Designing an antibody Fv against a Colletotrichum cupin

The site on this ChrR-like cupin domain-containing protein from Colletotrichum poses a mixed chemical problem. Prolines, leucines, methionines and phenylalanines offer nonpolar surface, while nearby loops mingle acids with arginines. A binder has to cover the greasy parts without stranding charges away from water. All structures and binding effects here are predictions from computer-built interfaces, with nothing measured.

Target sequence: MPLAPKVWIKLVKLSPETGSYTVIVRAEKGGVLPRHRHIESAEIYVIRGDGKHPQTGHFAQGDYVSERKGAVHDPLVFEDEVEMFMMSNGPSAFIDDEGRDLFLMDVPMLQHLADSTSEATCLCEDLNIS

Starting Fv: VH: QVQLKESGPGLVAPSQSLSITCTVSGFSLRFVGDNWIRQPPGKGLEWLGMIREDGGTSYNSALKSRLSITKDNSKSQVFLKMNSLQTDDTARYYCARNYLPIFSEELKDYWGQGTLVTVSA VL: DIQMTQTTSSLSASLGDRVTISCRASHDVIVELNWYQQKPDGTLKLLIYYTTFLQSGVPSRFSGSGSGTDYSLTISNLEQEDVATYFCQQEYKTPYTFGGGTKLEIK

Predicted starting complex, target first:
């Protein structure tokens, strides 16, 4: 499902009980992930590709990135195709320059989007989405 | 489809207050914020402020003391209030959805048509 | 505040021409730059967001480019309906300021 311009997610797991979720993020060349804040911590593994993070520098296939609770990121422009596994321990927020929330990415929102599209298909079910 | 429509008083006397209502449809103010922009006749665009989905606001620093933006999510309405109007506040006033390309590849018509407000004695 | 400068206030071109409109920011806006079209009747329309992405329904003859402080809008195969004033706007930091506009006319 689309997340941002030329950036897509696949739902792997939704946990309504804890508010955590797991997604696979795929970005095409030229994709832009808007400014955001990790409300809770997140763990990220780079499945393939490489890129440049505004705050932490270059990342590449096989890298593991641990995002602290409250970490804030300027927009990330993907210069090449990238695929990442991300487990988030709670909501993420897309924010303005003052750090105010413009849009929440949380279990209720992801569940709503999954229910609104049949494209969250057999693959999501095989990955035990609940 | 996304639609925004401004409704305002048309004519206002100097020193009075302006109130404009933006009625939105095709999206929820619970998930997406709203901006206010104005354009004086024959001049450029001036960003006035915004209200976010959580109700937080930001204002143009030059106008901040005179502006108030509020909303009612259940009525799909955003309200602009501006105090102490002067004749140079004459402008077309627009509401526009915060541009946030999240969970969508296609986004249409983020601006209302605008409402003309004339400040005249 | 971030100042947005469009040094060309007026531009005249012929049907079928390729035109480029420039916009400069006083600070790096990290591709958070939009282009708006205002038709002579006052109608406003988003054309480009995040520097390069076309809004739905915008003809592919419009394209955007740039990074850092320097940005451009390009119109290829200029058509009569492209007669308008074009504004850039940054959304990196509030206030979300606009450029002064570039008025495009057909000879």
């Amino acid at each position: 499902m689309p997340l941002a311009p030329k950036v897509w997610i696949k739902l792997v797991k939704l946990s309504p009980e804890t508010g955590s979720y797991t997604v696979i993020v795929r970005a095409e060349k030229g994709g832009v992930l808007p400014r955001h804040r990790h409300i809770e911590s997140a763990e990220i593994y780079v499945i393939r590709g490489d890129g440049k993070h505004p705050q932490t520098g270059h990342f590449a296939q096989g890298d593991y990135v641990s995002e602290r609770k409250g970490a804030v990121h300027d927009p990330l422009v993907f210069e090449d195709e990238v695929e990442m596994f991300m487990m988030s321990n709670g909501p993420s927020a897309f924010i303005d320059d003052e750090g105010r929330d413009l849009f929440l990415m949380d279990v209720p929102m992801l569940q709503h989007l999954a229910d609104s599209t049949s494209e969250a298909t057999c693959l999501c079910e095989d990955l035990n989405i609940s | 489809q996304v639609q925004l429509k401004e409704s305002g008083p048309g004519l206002v006397a100097p020193s009075q207050s302006l109130s404009i209502t933006c009625t939105v449809s095709g999206f929820s103010l619970r998930f997406v914020g709203d901006n206010w922009i104005r354009q004086p006749p024959g001049k450029g665009l001036e960003w006035l402020g915004m209200i976010r989905e959580d109700g937080g606001t930001s204002y143009n620093s030059a106008l901040k003391s005179r502006l108030s933006i509020t909303k009612d999510n259940s009525k799909s309405q955003v309200f602009l209030k501006m105090n102490s109007l002067q004749t140079d506040d004459t402008a077309r006033y627009y509401c526009a959805r915060n541009y946030l390309p999240i969970f969508s590849e296609e986004l249409k018509d983020y601006w209302g048509q605008g409402t003309l407000v004339t400040v005249s004695a | 505040d971030i100042q947005m400068t469009q040094t060309t206030s007026s531009l005249s071109a012929s049907l079928g021409d390729r035109v480029t409109i420039s916009c400069r920011a006083s600070h790096d806006v990290i591709v958070e730059l939009n282009w708006y079209q205002q038709k002579p009747d006052g109608t406003l329309k988003l054309l480009i967001y995040y520097t390069t992405f076309l809004q739905s329904g915008v003809p592919s003859r419009f394209s955007g480019s740039g990074s850092g402080t320097d940005y451009s809008l390009t119109i290829s195969n200029l058509e009569q309906e492209d007669v308008a004033t074009y504004f850039c706007q940054q959304e990196y930091k509030t206030p979300y300021t606009f450029g002064g506009g570039t008025k495009l006319e057909i000879k």

Numbering runs sequentially along each chain, with no antibody scheme, and binder residues are always marked heavy or light. Each mutant is made from the best design so far, the incumbent, and compared with it.

The first mutant is heavy T57->D + heavy I102->F. The threonine in CDR-H2 has no steady target contact, while the isoleucine in CDR-H3 rests against target P34, F94 and F103. Predicted affinity falls. The mutant cannot be placed on the target with confidence, so its contacts are unknown. The ring may crowd a space suited to isoleucine, though the new acid could also be responsible.

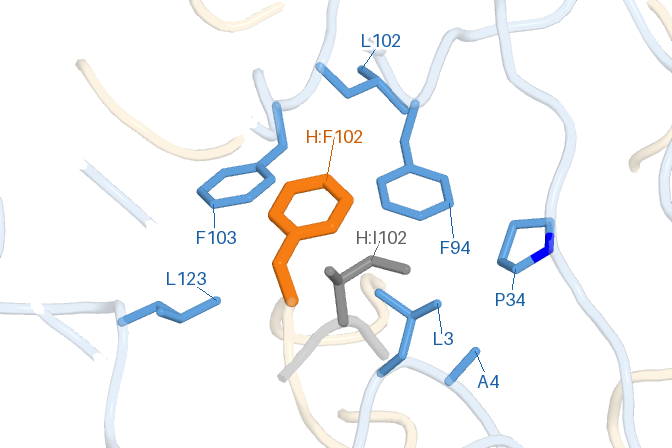
Heavy I102->F near target P34, F94 and F103, with the old side chain gray, the new one orange and target residues blue. Only one of the repeated predictions is pictured each time, with dashes for its possible hydrogen bonds; the discussion ignores those that don't recur across predictions.

Next is light V31->F + light Y96->N. The CDR-L1 valine touches target V77, and the CDR-L3 tyrosine grazes target D96 and D97. The pair lowers predicted affinity, leaving the starting design in place. Again there is no reliable binding geometry, so extra bulk beside target V77 and loss of the tyrosine ring are only candidate explanations.

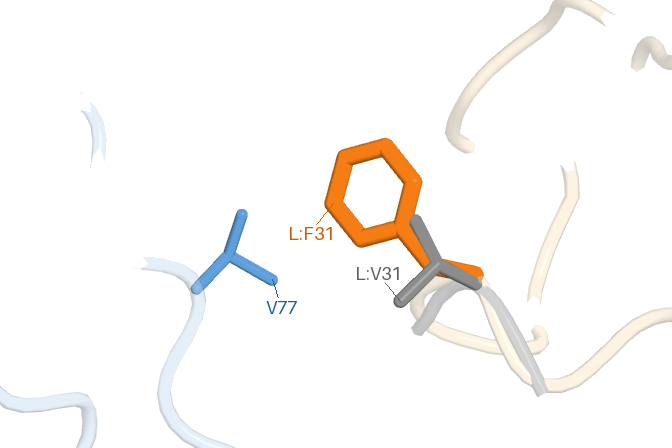
Light V31->F beside target V77, with the mutant overlaid on the earlier design's pose.

Heavy D109->Y changes a CDR-H3 aspartate that makes no lasting contact with the target. Predicted affinity rises sharply, and this becomes the incumbent. The tyrosine makes no lasting contact either. Elsewhere, however, heavy R30 now leans on target F103 and heavy V32 on target L102, while heavy F103 loses target M105. The effect is probably indirect: trading a charge for a ring may reseat the heavy loops against the target.

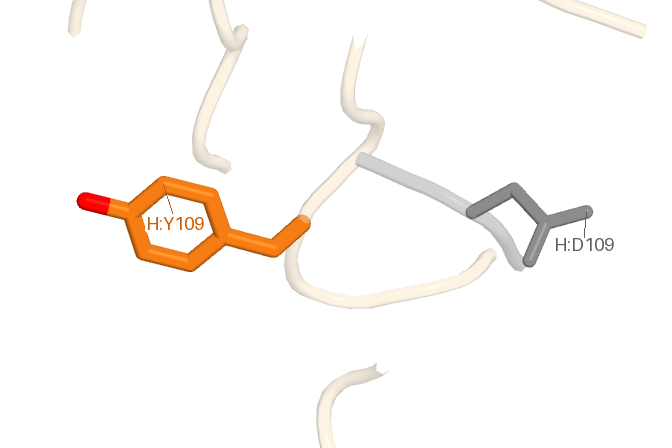
Heavy D109->Y, with the old binder overlaid on the new pose and no target residue near enough to draw.

Heavy I102->W + light Y50->W enlarges two contact residues. The isoleucine sits against target P34, F94 and F103, and the CDR-L2 tyrosine covers target P5, V32 and P34. The result is a large fall in predicted affinity. Light W50 keeps the tyrosine's partners, but heavy W102 exchanges target P34 and F94 for L3. Heavy F103 loses its backbone hydrogen bond to target L3, and heavy D54 its salt bridge to target R100. An oversized ring plausibly displaces CDR-H3, which fits the earlier phenylalanine mutant, although neither isolates heavy position 102.

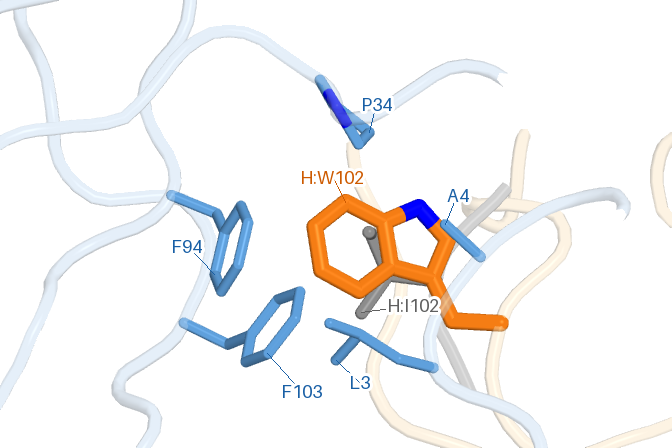
Heavy I102->W among target L3, A4, P34, F94 and F103.

Heavy R30->A shortens a CDR-H1 arginine that hydrogen bonds to the backbone of target D101 and L102 and lies against target L102 and F103. Predicted affinity falls steeply. Alanine holds no steady contact, heavy V32 comes off target L102, and heavy R52 loses contacts with target D97 and E98. The long side chain seems to brace this whole part of the interface.

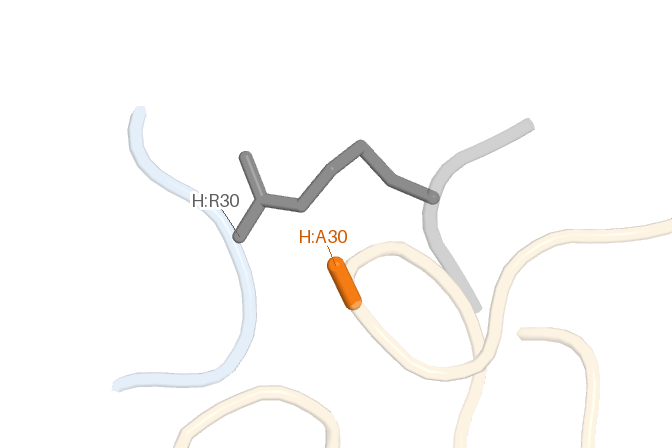
Heavy R30->A, with the old binder superimposed on the new pose and no target residue within drawing range.

Heavy R30->K + heavy F31->N replaces the same arginine along with its neighbor, which only brushes target L102. Predicted affinity is about level, so the incumbent stays. Lysine still reaches target F103 but lacks the backbone hydrogen bonds, and asparagine has no regular partner. Set beside the alanine result, this suggests that length, perhaps with positive charge, matters more than arginine's particular hydrogen bonds.

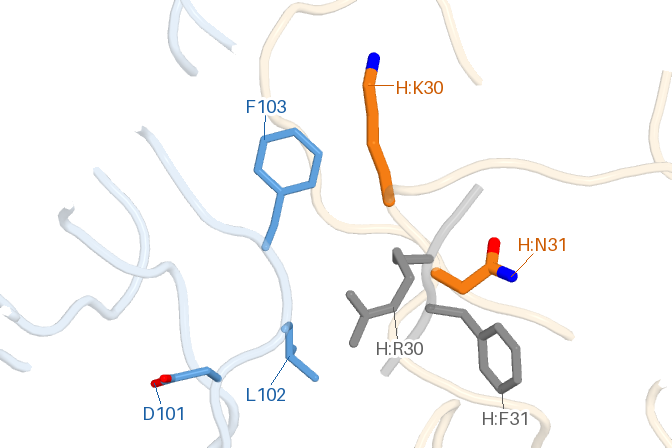
Heavy R30->K + heavy F31->N beside target D101, L102 and F103.

In heavy D54->N, a CDR-H2 aspartate that forms a salt bridge with target R100 becomes an amide. There is little change in predicted affinity, and the mutation is not kept. Asparagine hydrogen bonds to target R100 and lies against it, while heavy R52 stops packing there. A neutral polar partner apparently serves about as well, perhaps because it costs less to take out of water.

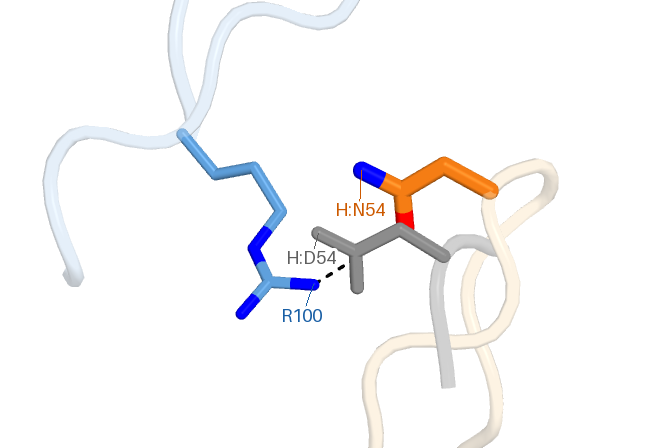
Heavy D54->N next to target R100.

Heavy F31->N + light Y92->N removes two rings. The phenylalanine skims target L102, while the CDR-L3 tyrosine contacts target R35 and D74, hydrogen bonding to the aspartate and, through its backbone, to the arginine. Predicted affinity rises, and both mutations join the incumbent. Heavy N31 has no steady contact, and light N92 keeps only the backbone bond. Light T94 trades a hydrogen bond to target D97 for one to target E98. CDR-L3 may settle more comfortably, but the contacts do not clearly explain the gain, and neither mutation can be credited alone.

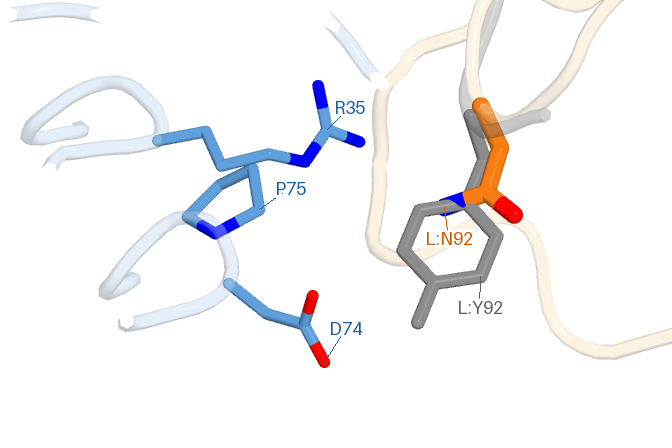
Light Y92->N with target R35, D74 and P75.

Heavy R52->Y replaces a CDR-H2 arginine that forms salt bridges with target D96 and E98 but sits near the like charge of target R100. Predicted affinity holds roughly steady, and arginine stays. Tyrosine hydrogen bonds to target D96 and lies across target D96, R100 and L102, while heavy S58 loses its bond to target E98. Added packing and relief from repulsion probably offset the lost salt bridges.

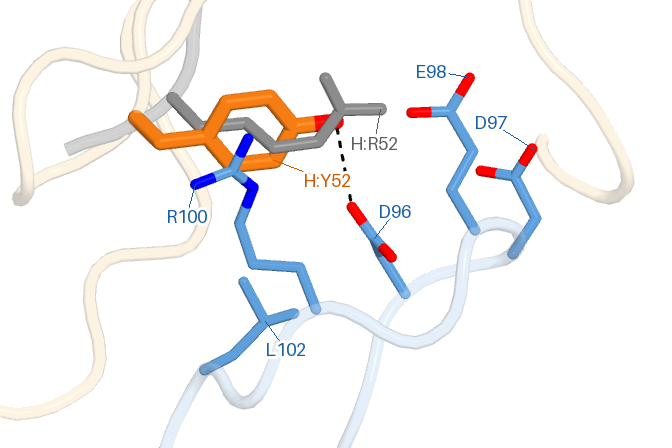
Heavy R52->Y among target D96, D97, E98, R100 and L102.

Now take heavy D54->G + heavy F103->S. The aspartate pairs with target R100. The CDR-H3 phenylalanine nestles among target M1, L3, I9, F103, M105 and L113, and shares a backbone hydrogen bond with target L3. Predicted affinity falls a long way. Neither replacement keeps a steady contact, and heavy I102 loses target P34. Emptying the hydrophobic pocket is the likeliest cause, though glycine also removes a polar contact and may loosen CDR-H2.

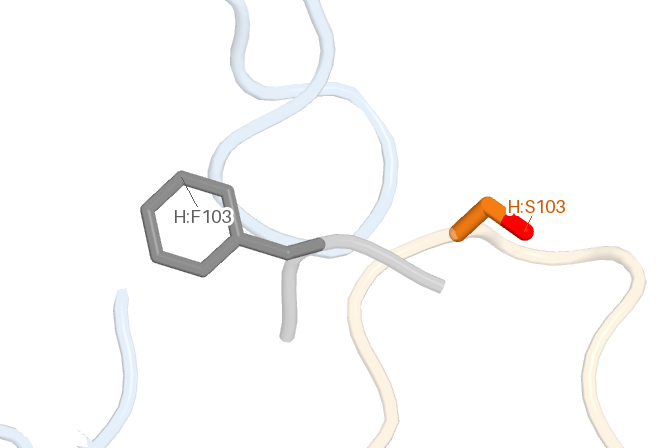
Heavy F103->S, with the old binder placed on the new pose and no target residue close enough to show.

Light Y50->H + light T94->A alters the tyrosine over target P5, V32 and P34 and the CDR-L3 threonine that hydrogen bonds to target D97 and E98. This brings a fall in predicted affinity. Histidine only grazes target V32, although light Y49 picks up target P5. Alanine keeps the backbone bond to target D97 but has no hydroxyl for target E98. Poorer cover of the nonpolar patch, the missing hydrogen bond or both could account for it.

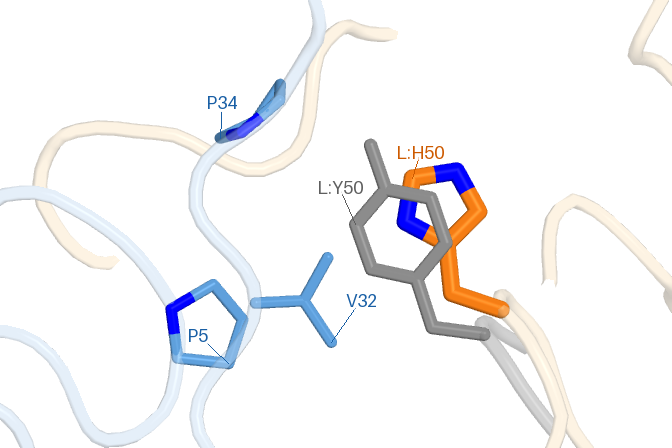
Light Y50->H by target P5, V32 and P34.

Heavy P101->N + light E32->R changes a CDR-H3 proline resting on target P5 and a CDR-L1 glutamate that pairs with target R35 and touches target P75. Predicted affinity falls heavily, and no dependable pose emerges. Putting arginine opposite arginine should be repulsive, and losing proline may slacken CDR-H3, but the two effects cannot be separated.

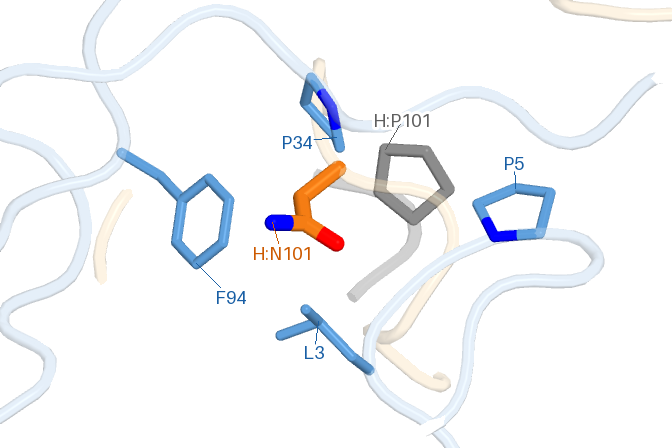
Heavy P101->N near target L3, P5, P34 and F94, with the mutant overlaid on the earlier design's pose.

Heavy F103->M returns to the ring in the pocket around target L3, F103 and L113. Predicted affinity is essentially unchanged, and phenylalanine is retained. Methionine touches those residues and target M109, and preserves the backbone bond to target L3. Given the serine mutant, the pocket seems to need a sizable hydrophobic group, aromatic or otherwise.

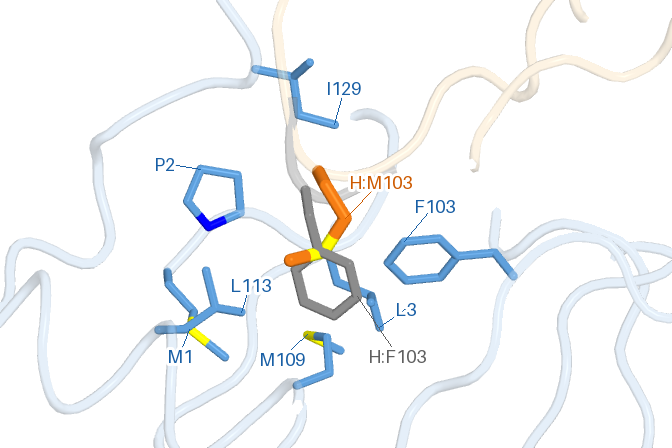
Heavy F103->M among target residues including L3, F103, M109 and L113.

Heavy L100->W + light F53->L changes a CDR-H3 leucine against target F94 and L102 and a CDR-L2 phenylalanine against target P5, K6 and V32. A steep fall in predicted affinity follows. Tryptophan adds target P34 and F103, and light L53 keeps the old partners. Yet heavy F103 loses target F103, light Y50 shifts from target P5 to P75, and light T94 loses target E98. The tryptophan may gain its contacts by displacing its neighbors, though the smaller light residue could contribute too.

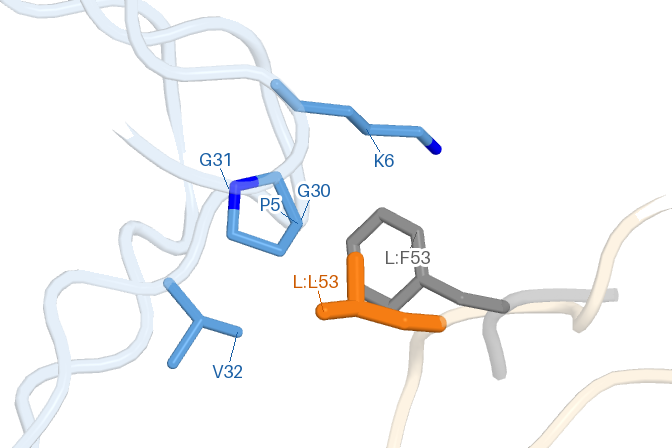
Light F53->L beside target P5, K6, G30, G31 and V32.

The best design overall carries heavy F31->N + heavy D109->Y + light Y92->N. Its predicted affinity is far above that of the start, and its interface is modelled with confidence.

Final Fv: VH: QVQLKESGPGLVAPSQSLSITCTVSGFSLRNVGDNWIRQPPGKGLEWLGMIREDGGTSYNSALKSRLSITKDNSKSQVFLKMNSLQTDDTARYYCARNYLPIFSEELKYYWGQGTLVTVSA VL: DIQMTQTTSSLSASLGDRVTISCRASHDVIVELNWYQQKPDGTLKLLIYYTTFLQSGVPSRFSGSGSGTDYSLTISNLEQEDVATYFCQQENKTPYTFGGGTKLEIK

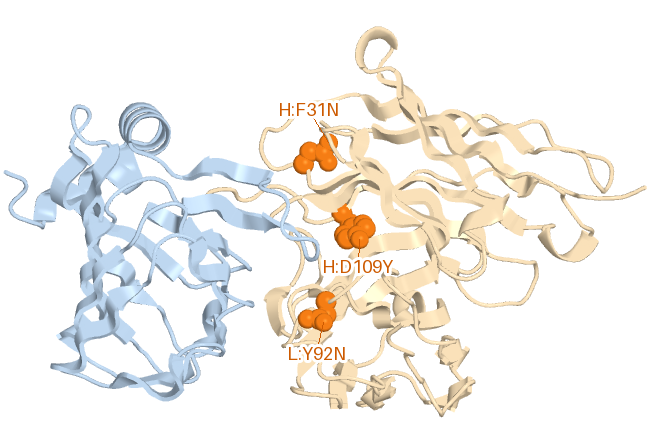
The whole final complex, with the target pale blue, the binder pale orange and side chains that differ from the start as orange spheres.

The predictions favor a hydrophobic CDR-H3 of carefully limited size. Heavy position 103 takes phenylalanine or methionine, with its backbone bonded to target L3, beside heavy L100, P101 and I102. Light Y50 and F53 spread rings over target P5 and V32. A long basic side chain at heavy position 30 reaches target F103, and tyrosine is strongly preferred to aspartate at heavy position 109 despite having no steady contact.

Around that core, they favor keeping acidic light E32 opposite target R35 and the hydroxyl of light T94 near target E98. Heavy positions 52 and 54 accept charged or neutral hydrogen bonding partners, and asparagines at heavy 31 and light 92 are favored as a pair. The clearest thing to avoid is truncating heavy R30. On the weaker evidence of paired mutations, also avoid bulky rings at heavy 100 or 102, a small polar residue at heavy 103, and a positive charge facing target R35.